The starting design was an antibody Fv directed at a bacterial carrier domain-containing protein. Nothing was measured in a laboratory: every structure was computed, and each effect was judged from the modelled interface.

Target: MTTNDWTRAQLVECVLESVRQLLAVGADFNPQSDLVAAGLDSLAVTQLMLAIEERTGIWVDESRLTPDNLRSAETLAACVYEQLADG

Starting design: VH: EVQLLESGGGLVQPGGSLRLSCAASGFSFRRFDMAWVRQAPGKGLEWVSRISSDGDDTHYADSVKGRFTISRDNSKNTLYLQMNSLRAEDTAVYYCAGGGLYFLSEEGLEPLNDFLHWGQGTLVTVSS VL: DIQMTQSPSSLSASVGDRVTITCRASQSISDYLAWYQQKPGKAPKLLIYKASNLLTGVPSRFSGSGSGTEFSLTISGLQPDDFATYYCQQGYSDPWTFGQGTKVEIK

Predicted structure:
Amino acid sequence: MTTNDWTRAQLVECVLESVRQLLAVGADFNPQSDLVAAGLDSLAVTQLMLAIEERTGIWVDESRLTPDNLRSAETLAACVYEQLADG
Amino acid sequence: EVQLLESGGGLVQPGGSLRLSCAASGFSFRRFDMAWVRQAPGKGLEWVSRISSDGDDTHYADSVKGRFTISRDNSKNTLYLQMNSLRAEDTAVYYCAGGGLYFLSEEGLEPLNDFLHWGQGTLVTVSS
Amino acid sequence: DIQMTQSPSSLSASVGDRVTITCRASQSISDYLAWYQQKPGKAPKLLIYKASNLLTGVPSRFSGSGSGTEFSLTISGLQPDDFATYYCQQGYSDPWTFGQGTKVEIK
Repeated sequence: MTTNDWTRAQLVECVLESVRQLLAVGADFNPQSDLVAAGLDSLAVTQLMLAIEERTGIWVDESRLTPDNLRSAETLAACVYEQLADG
Repeated sequence: EVQLLESGGGLVQPGGSLRLSCAASGFSFRRFDMAWVRQAPGKGLEWVSRISSDGDDTHYADSVKGRFTISRDNSKNTLYLQMNSLRAEDTAVYYCAGGGLYFLSEEGLEPLNDFLHWGQGTLVTVSS
Repeated sequence: DIQMTQSPSSLSASVGDRVTITCRASQSISDYLAWYQQKPGKAPKLLIYKASNLLTGVPSRFSGSGSGTEFSLTISGLQPDDFATYYCQQGYSDPWTFGQGTKVEIK
């Protein structure tokens, strides 16, 4: 799959799967769940960026990784999607 | 699993040269700044040199400027240190170190200059 | 260069003790201070970043504090695994300098 073929929904699922592998999250964890409240810390965010790149080929620009964009899987996926549209 | 494996150490005469290598695996080497840190026998840690992720920016401790050259080959996931005009005081275990840590704050993501990953080191002995 | 000075250079302590190591910077480094643990014959391990944040997997008996020029690492309830040499490192400006180290030994 090329970087231009990713849909927003596919990116949400990619981010969720990556988060589940990195953080101890419960069965009720969903795309709107707060990532920082779920344990996203400095090491985990680094590993999440690497996991996203491994799955998608997309390295998210650090300048786009604001607290608002890192709040949930949905907001992070939207951020990645917007980066694809701009490039 | 992250691994940094140094090689190229050994015994060398004063004025001699050695080239150290550090093979990296288990992380995206090309995304992170890398460094050499040395430790003389029985002494503390001393930063030696740093290179940016793309290889374009290099920095050296005053004690090695003009004698040591740091470089990297991102296609081979390898960090190098060319050491020329070696002196007895360069005797140390040389560690390959790096791998970024991002600090998440209210302002967003900030790269830190901490040394997250370390190799086991390679010994350089400079002795007549 | 920003000089980092650790105190004490060494200390002797027993299992269960509370120990505190200090690190002073020659100029303000805000909170860009890391702490490392090193055991003989081993590479250093990162413990604390940004003065007070424990790296995932580091035991909670370790804590860091400080900002500006004065920092401390505290081990509450020293364990046998904690006998090692500890280093601070500033990440504020090049060159990213280390303290001289503090050796924590069995009493």

Residues are numbered sequentially along each chain. The heavy-chain CDR-H3 loop lay across the target's helices, with Leu101 against target Ser42 and Leu43, Tyr102 against Thr46, Met49 and Glu62, and Leu109 against Val45, Met49 and Leu65. In CDR-H1, Arg30 and Arg31 formed salt bridges with target Glu53. Light-chain Tyr49, Leu55 and Thr56 met target Ser42, Leu43 and Asp41, respectively.

## Step 1: Positions 102, 106 and 107

Heavy-chain Tyr102 to Gln, Glu106 to Phe and Glu107 to Gly together underperformed the starting design in silico. No reliable pose emerged. The glutamates had only grazed target Pro67, whereas the tyrosine had covered Thr46 and Met49 and hydrogen-bonded to Glu62, making its loss the likeliest cause.

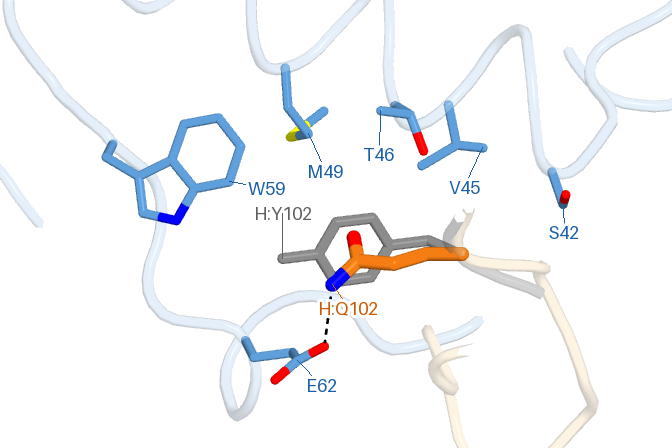
Heavy-chain Tyr102 to Gln near target Thr46, Met49 and Glu62, with the old side chain gray, the new orange and target residues blue. Only one of the repeated predictions is pictured each time, with dashes for its possible hydrogen bonds; the text goes by what most predictions agree on, which may be fewer bonds.

## Step 2: Positions 101, 106 and 109

Swapping heavy-chain Leu101 to Ala, Glu106 to Leu and Leu109 to Met was predicted to be deleterious. The variant could not be placed with confidence. Both original leucines had packed against the target, and alanine offers much less surface, but no single swap could be blamed.

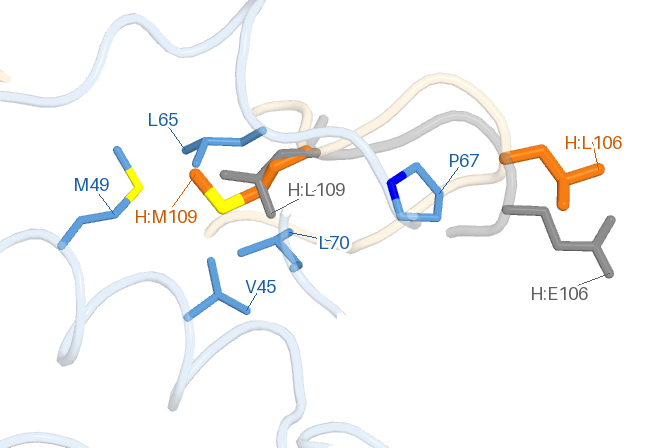
Heavy-chain Leu109 to Met and Glu106 to Leu near target Val45, Met49, Leu65 and Pro67.

## Step 3: Position 104

With heavy-chain Leu104 to Phe, predicted binding was improved, and this variant became the current lead. Leucine had rested on target Leu40. Phenylalanine kept that contact and the backbone hydrogen bond to Ser42 while also reaching Val36, Val45 and Leu70. The larger ring apparently filled a hydrophobic patch that leucine had only partly covered.

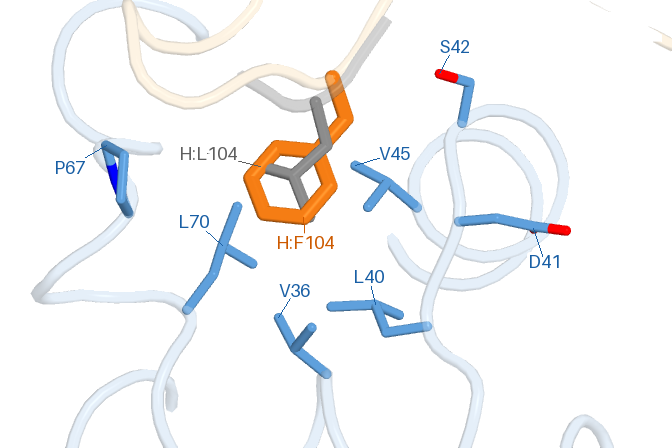
Heavy-chain Leu104 to Phe near target Val36, Leu40, Val45 and Leu70.

## Step 4: Positions 27 and 102

A variant carrying heavy-chain Phe27 to Tyr and Tyr102 to Phe was predicted to bind far better, and took over as lead. Residue 27 left target Leu50, which heavy-chain Ser28 now touched. Without the hydroxyl, residue 102 lost its hydrogen bond to target Glu62 but still packed there and on Thr46, while its backbone bond moved from Thr46 to Ser42. These rearrangements did not readily explain so large a gain.

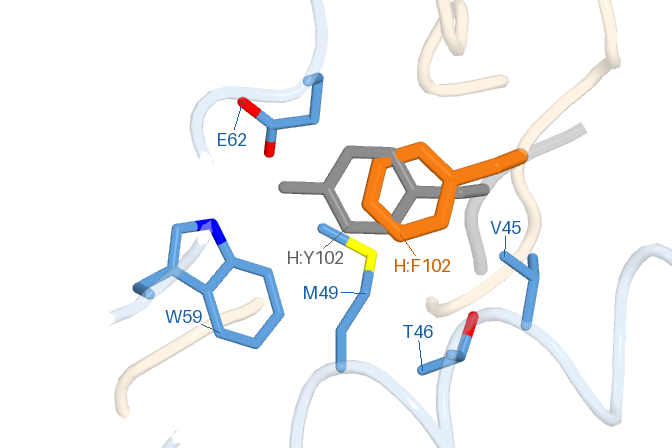
Heavy-chain Tyr102 to Phe near target Thr46, Met49, Trp59 and Glu62.

## Step 5: Positions 105 and 116

Heavy-chain Ser105 to Phe with Leu116 to Trp reduced predicted binding. Trp116 touched target Leu43, as leucine had. The pose shifted, however, and the formerly peripheral residue 105 settled on target Leu40, Val45 and Leu70, the patch heavy-chain Phe104 had held. Phe102 lost its contacts with target Ser42 and Glu62, suggesting that a competing ring had pulled the loop out of register.

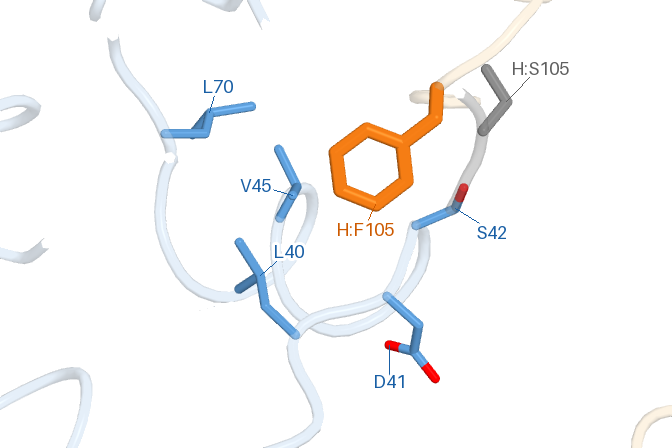
Heavy-chain Ser105 to Phe near target Leu40, Val45 and Leu70, with the old binder laid onto the new pose.

## Step 6: Positions 31, 32 and 102

Heavy-chain Arg31 to Phe, Phe32 to Trp and Phe102 to Asp badly underperformed the current lead in silico. The pose became uncertain. The swaps removed a salt-bridge partner for target Glu53, enlarged a ring that had rested on Thr46, and introduced a negative charge where a ring had met acidic Glu62. Any could have contributed.

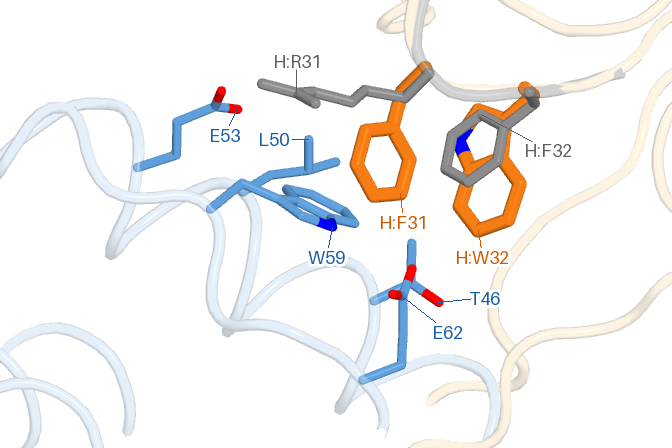
Heavy-chain Arg31 to Phe and Phe32 to Trp, laid onto the earlier pose near target Thr46, Glu53 and Trp59.

## Step 7: Positions 30 and 31

After heavy-chain Arg30 to Trp and Arg31 to Lys, predicted binding was greatly reduced. Both salt bridges to target Glu53 disappeared. Tryptophan packed against Glu53 and Trp59, while lysine, despite its positive charge, kept only the Trp59 contact. Packing seemed a poor substitute for arginine's charged, hydrogen-bonding guanidinium group.

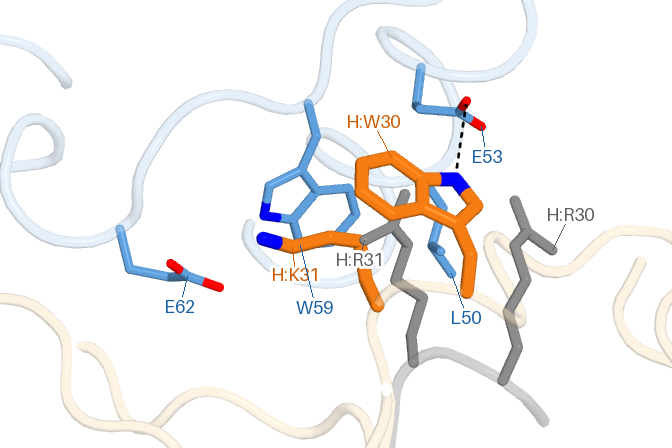
Heavy-chain Arg30 to Trp and Arg31 to Lys near target Glu53 and Trp59.

## Step 8: Positions 32 and 108

The pair heavy-chain Phe32 to Asn and Gly108 to Asn was predicted to be strongly deleterious. No dependable pose was found. Phe32 had packed on target Thr46, and Gly108 had skimmed Glu62 and Leu65. Losing the ring, or crowding the loop where glycine had needed little room, might account for this.

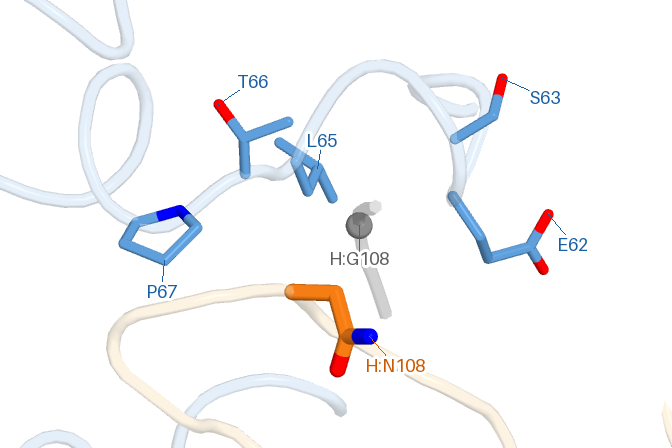
Heavy-chain Gly108 to Asn, laid onto the earlier pose near target Glu62, Ser63 and Leu65.

## Step 9: Position 28

Heavy-chain Ser28 to Phe, on its own, was predicted to bind far worse. Serine had touched target Leu50, ordinarily a reasonable partner for phenylalanine, yet the variant had no well-defined pose. The contacts offered no explanation.

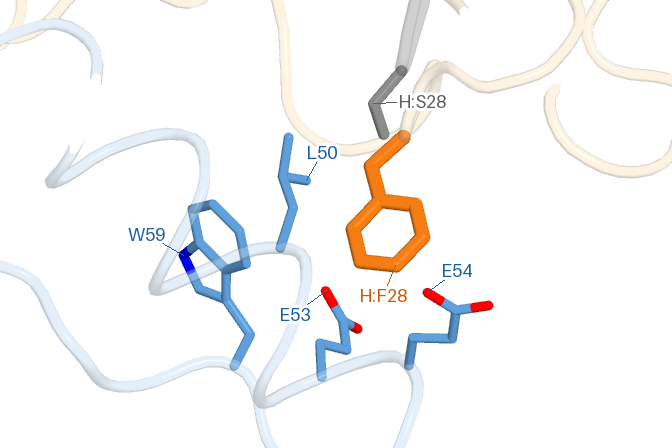
Heavy-chain Ser28 to Phe near target Leu50, Glu53 and Glu54.

## Step 10: Positions 31, 103 and 104

Predicted binding fell sharply with heavy-chain Arg31 to Phe, Phe103 to Thr and Phe104 to Arg. The complex could not be modelled reliably. Phe103 had been marginal, so the likelier costs were giving up a salt bridge to target Glu53 and presenting a charge to hydrophobic Leu40, Val45 and Leu70.

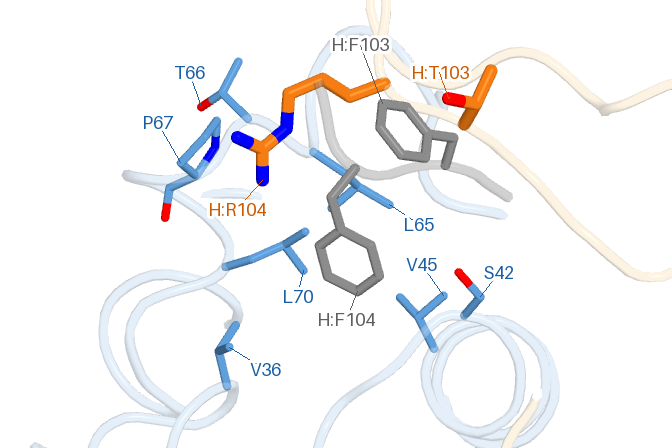
Heavy-chain Phe104 to Arg and Phe103 to Thr, laid onto the earlier pose near target Val36, Ser42, Val45 and Leu70.

## Step 11: Positions 28, 31 and 106

Combining heavy-chain Ser28 to Gln, Arg31 to Gly and Glu106 to Ile was predicted to be highly deleterious. Placement was again uncertain. Glu106 had made only glancing contact, but Ser28 had touched target Leu50, and glycine could replace neither arginine's bridge to Glu53 nor its packing on Trp59.

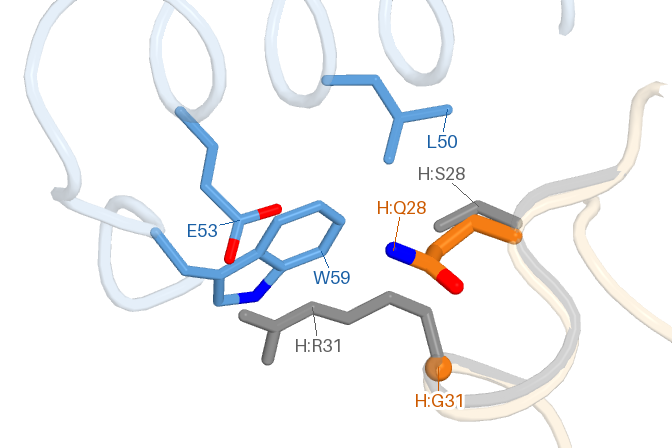
Heavy-chain Ser28 to Gln and Arg31 to Gly, laid onto the earlier pose near target Leu50, Glu53 and Trp59.

## Step 12: Positions 101, 106 and 109

Heavy-chain Leu101 to Ile, Glu106 to Lys and Leu109 to Ile left predicted binding essentially unchanged, and were not kept. Residue 101 loosened its contact with target Ser42, and residue 106 stayed peripheral despite its reversed charge. Ile109 retained target Met49, Glu62 and Leu65 but lost Val45, Leu70 and leucine's backbone hydrogen bonds. New packing by heavy-chain Phe32 and Phe102 may have compensated.

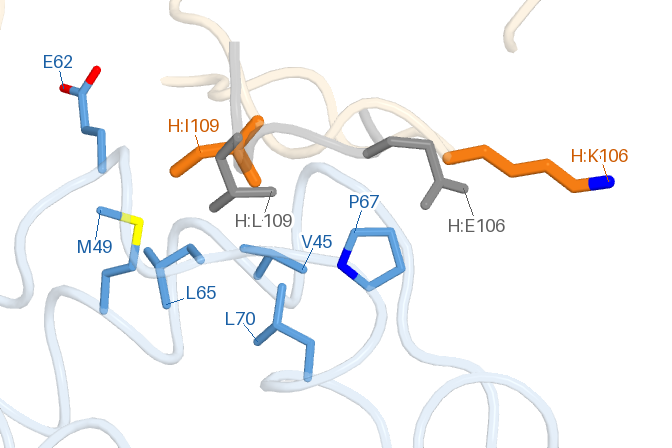
Heavy-chain Leu109 to Ile and Glu106 to Lys near target Met49, Leu65 and Pro67.

## Step 13: Positions 28, 109 and 114

Heavy-chain Ser28 to Phe, Leu109 to Ile and Asp114 to Leu together outperformed the current lead in silico and were carried forward. Phe28 packed on target Leu50, now joined by heavy-chain Phe32, while Tyr27 reached target Glu54. Ile109 behaved as in step 12, and residue 114 made no stable target contact before or after. Since Phe28 alone had fared poorly, its effect appeared to depend on the accompanying swaps.

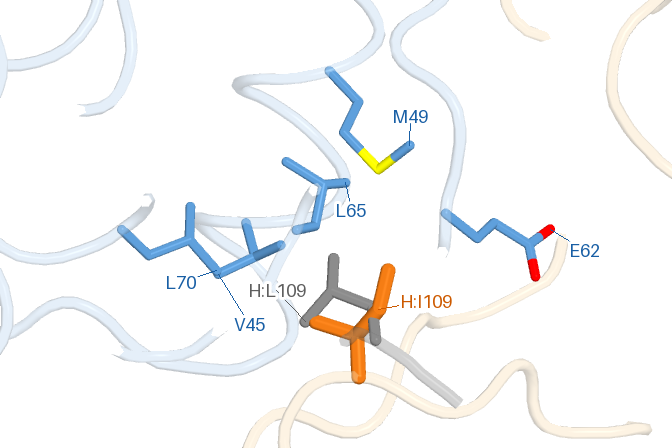
Heavy-chain Leu109 to Ile near target Val45, Met49, Glu62 and Leu65.

## Step 14: Position 102

Heavy-chain Phe102 to Val was predicted to bind worse. Valine kept the backbone hydrogen bond to target Thr46, added one to Ser42 and touched Val45, but could not reach Met49, Trp59 or Glu62. The ring's breadth apparently mattered more than the extra bond.

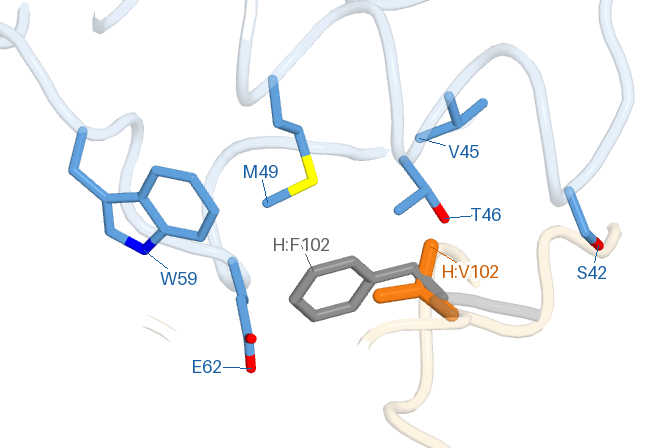
Heavy-chain Phe102 to Val near target Thr46, Met49, Trp59 and Glu62.

## Step 15: Positions 31 and 102

Heavy-chain Arg31 to Gly with Phe102 to Tyr underperformed by a wide margin in silico. Tyrosine preserved the ring's packing and added hydrogen bonds to target Ser42 and Glu62, whereas glycine lost hold of Glu53 and Trp59. The missing arginine was the more evident cost, although step 4 had also favored a design with Phe102.

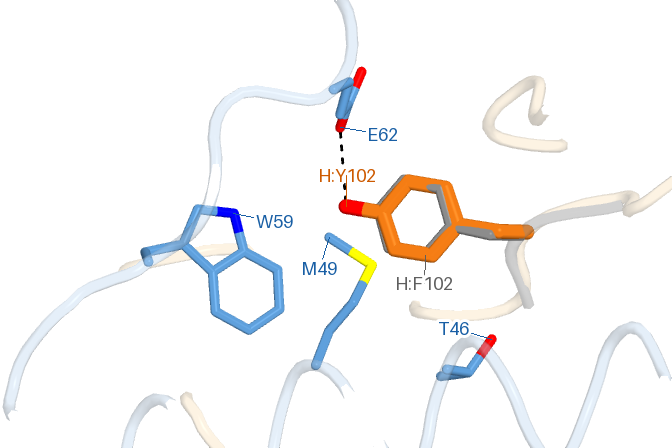
Heavy-chain Phe102 to Tyr near target Thr46, Met49, Trp59 and Glu62.

## The resulting design

The step 13 design was the best overall, with a confidently modelled interface and far better predicted binding than the start. It carried heavy-chain Tyr27, Phe28, Phe102, Phe104, Ile109 and Leu114.

Final design: VH: EVQLLESGGGLVQPGGSLRLSCAASGYFFRRFDMAWVRQAPGKGLEWVSRISSDGDDTHYADSVKGRFTISRDNSKNTLYLQMNSLRAEDTAVYYCAGGGLFFFSEEGIEPLNLFLHWGQGTLVTVSS VL: DIQMTQSPSSLSASVGDRVTITCRASQSISDYLAWYQQKPGKAPKLLIYKASNLLTGVPSRFSGSGSGTEFSLTISGLQPDDFATYYCQQGYSDPWTFGQGTKVEIK

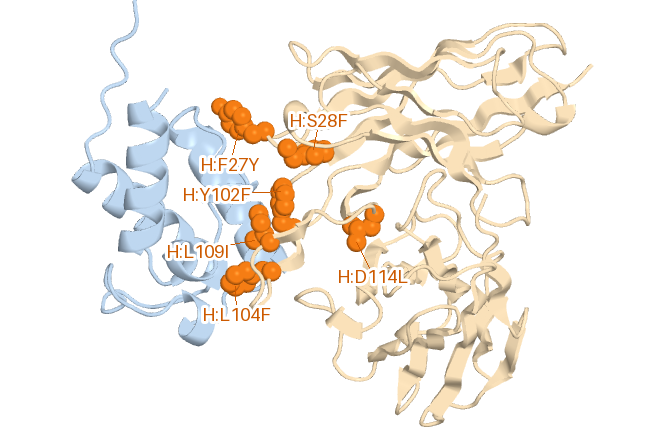
The final complex, with the target pale blue, the binder pale orange and side chains that differ from the start as orange spheres.

The predictions favored two aromatic anchors in the heavy chain: Phe104 on the target's hydrophobic Val36, Leu40, Val45 and Leu70, and Phe102 across Thr46, Met49, Trp59 and Glu62. Each outperformed a smaller aliphatic residue in a single swap. They also favored heavy-chain Arg30 and Arg31 facing target Glu53; every variant lacking Arg31 fared far worse, though it was never changed alone. Supporting contacts came from leucine or isoleucine at heavy-chain 101 and 109, Phe32 and, only in combination, Phe28, with the unchanged light chain beside target Asp41 to Leu43. The results argued against trading away the arginines, placing small, polar or charged side chains at the anchors, or adding a rival ring at heavy-chain 105.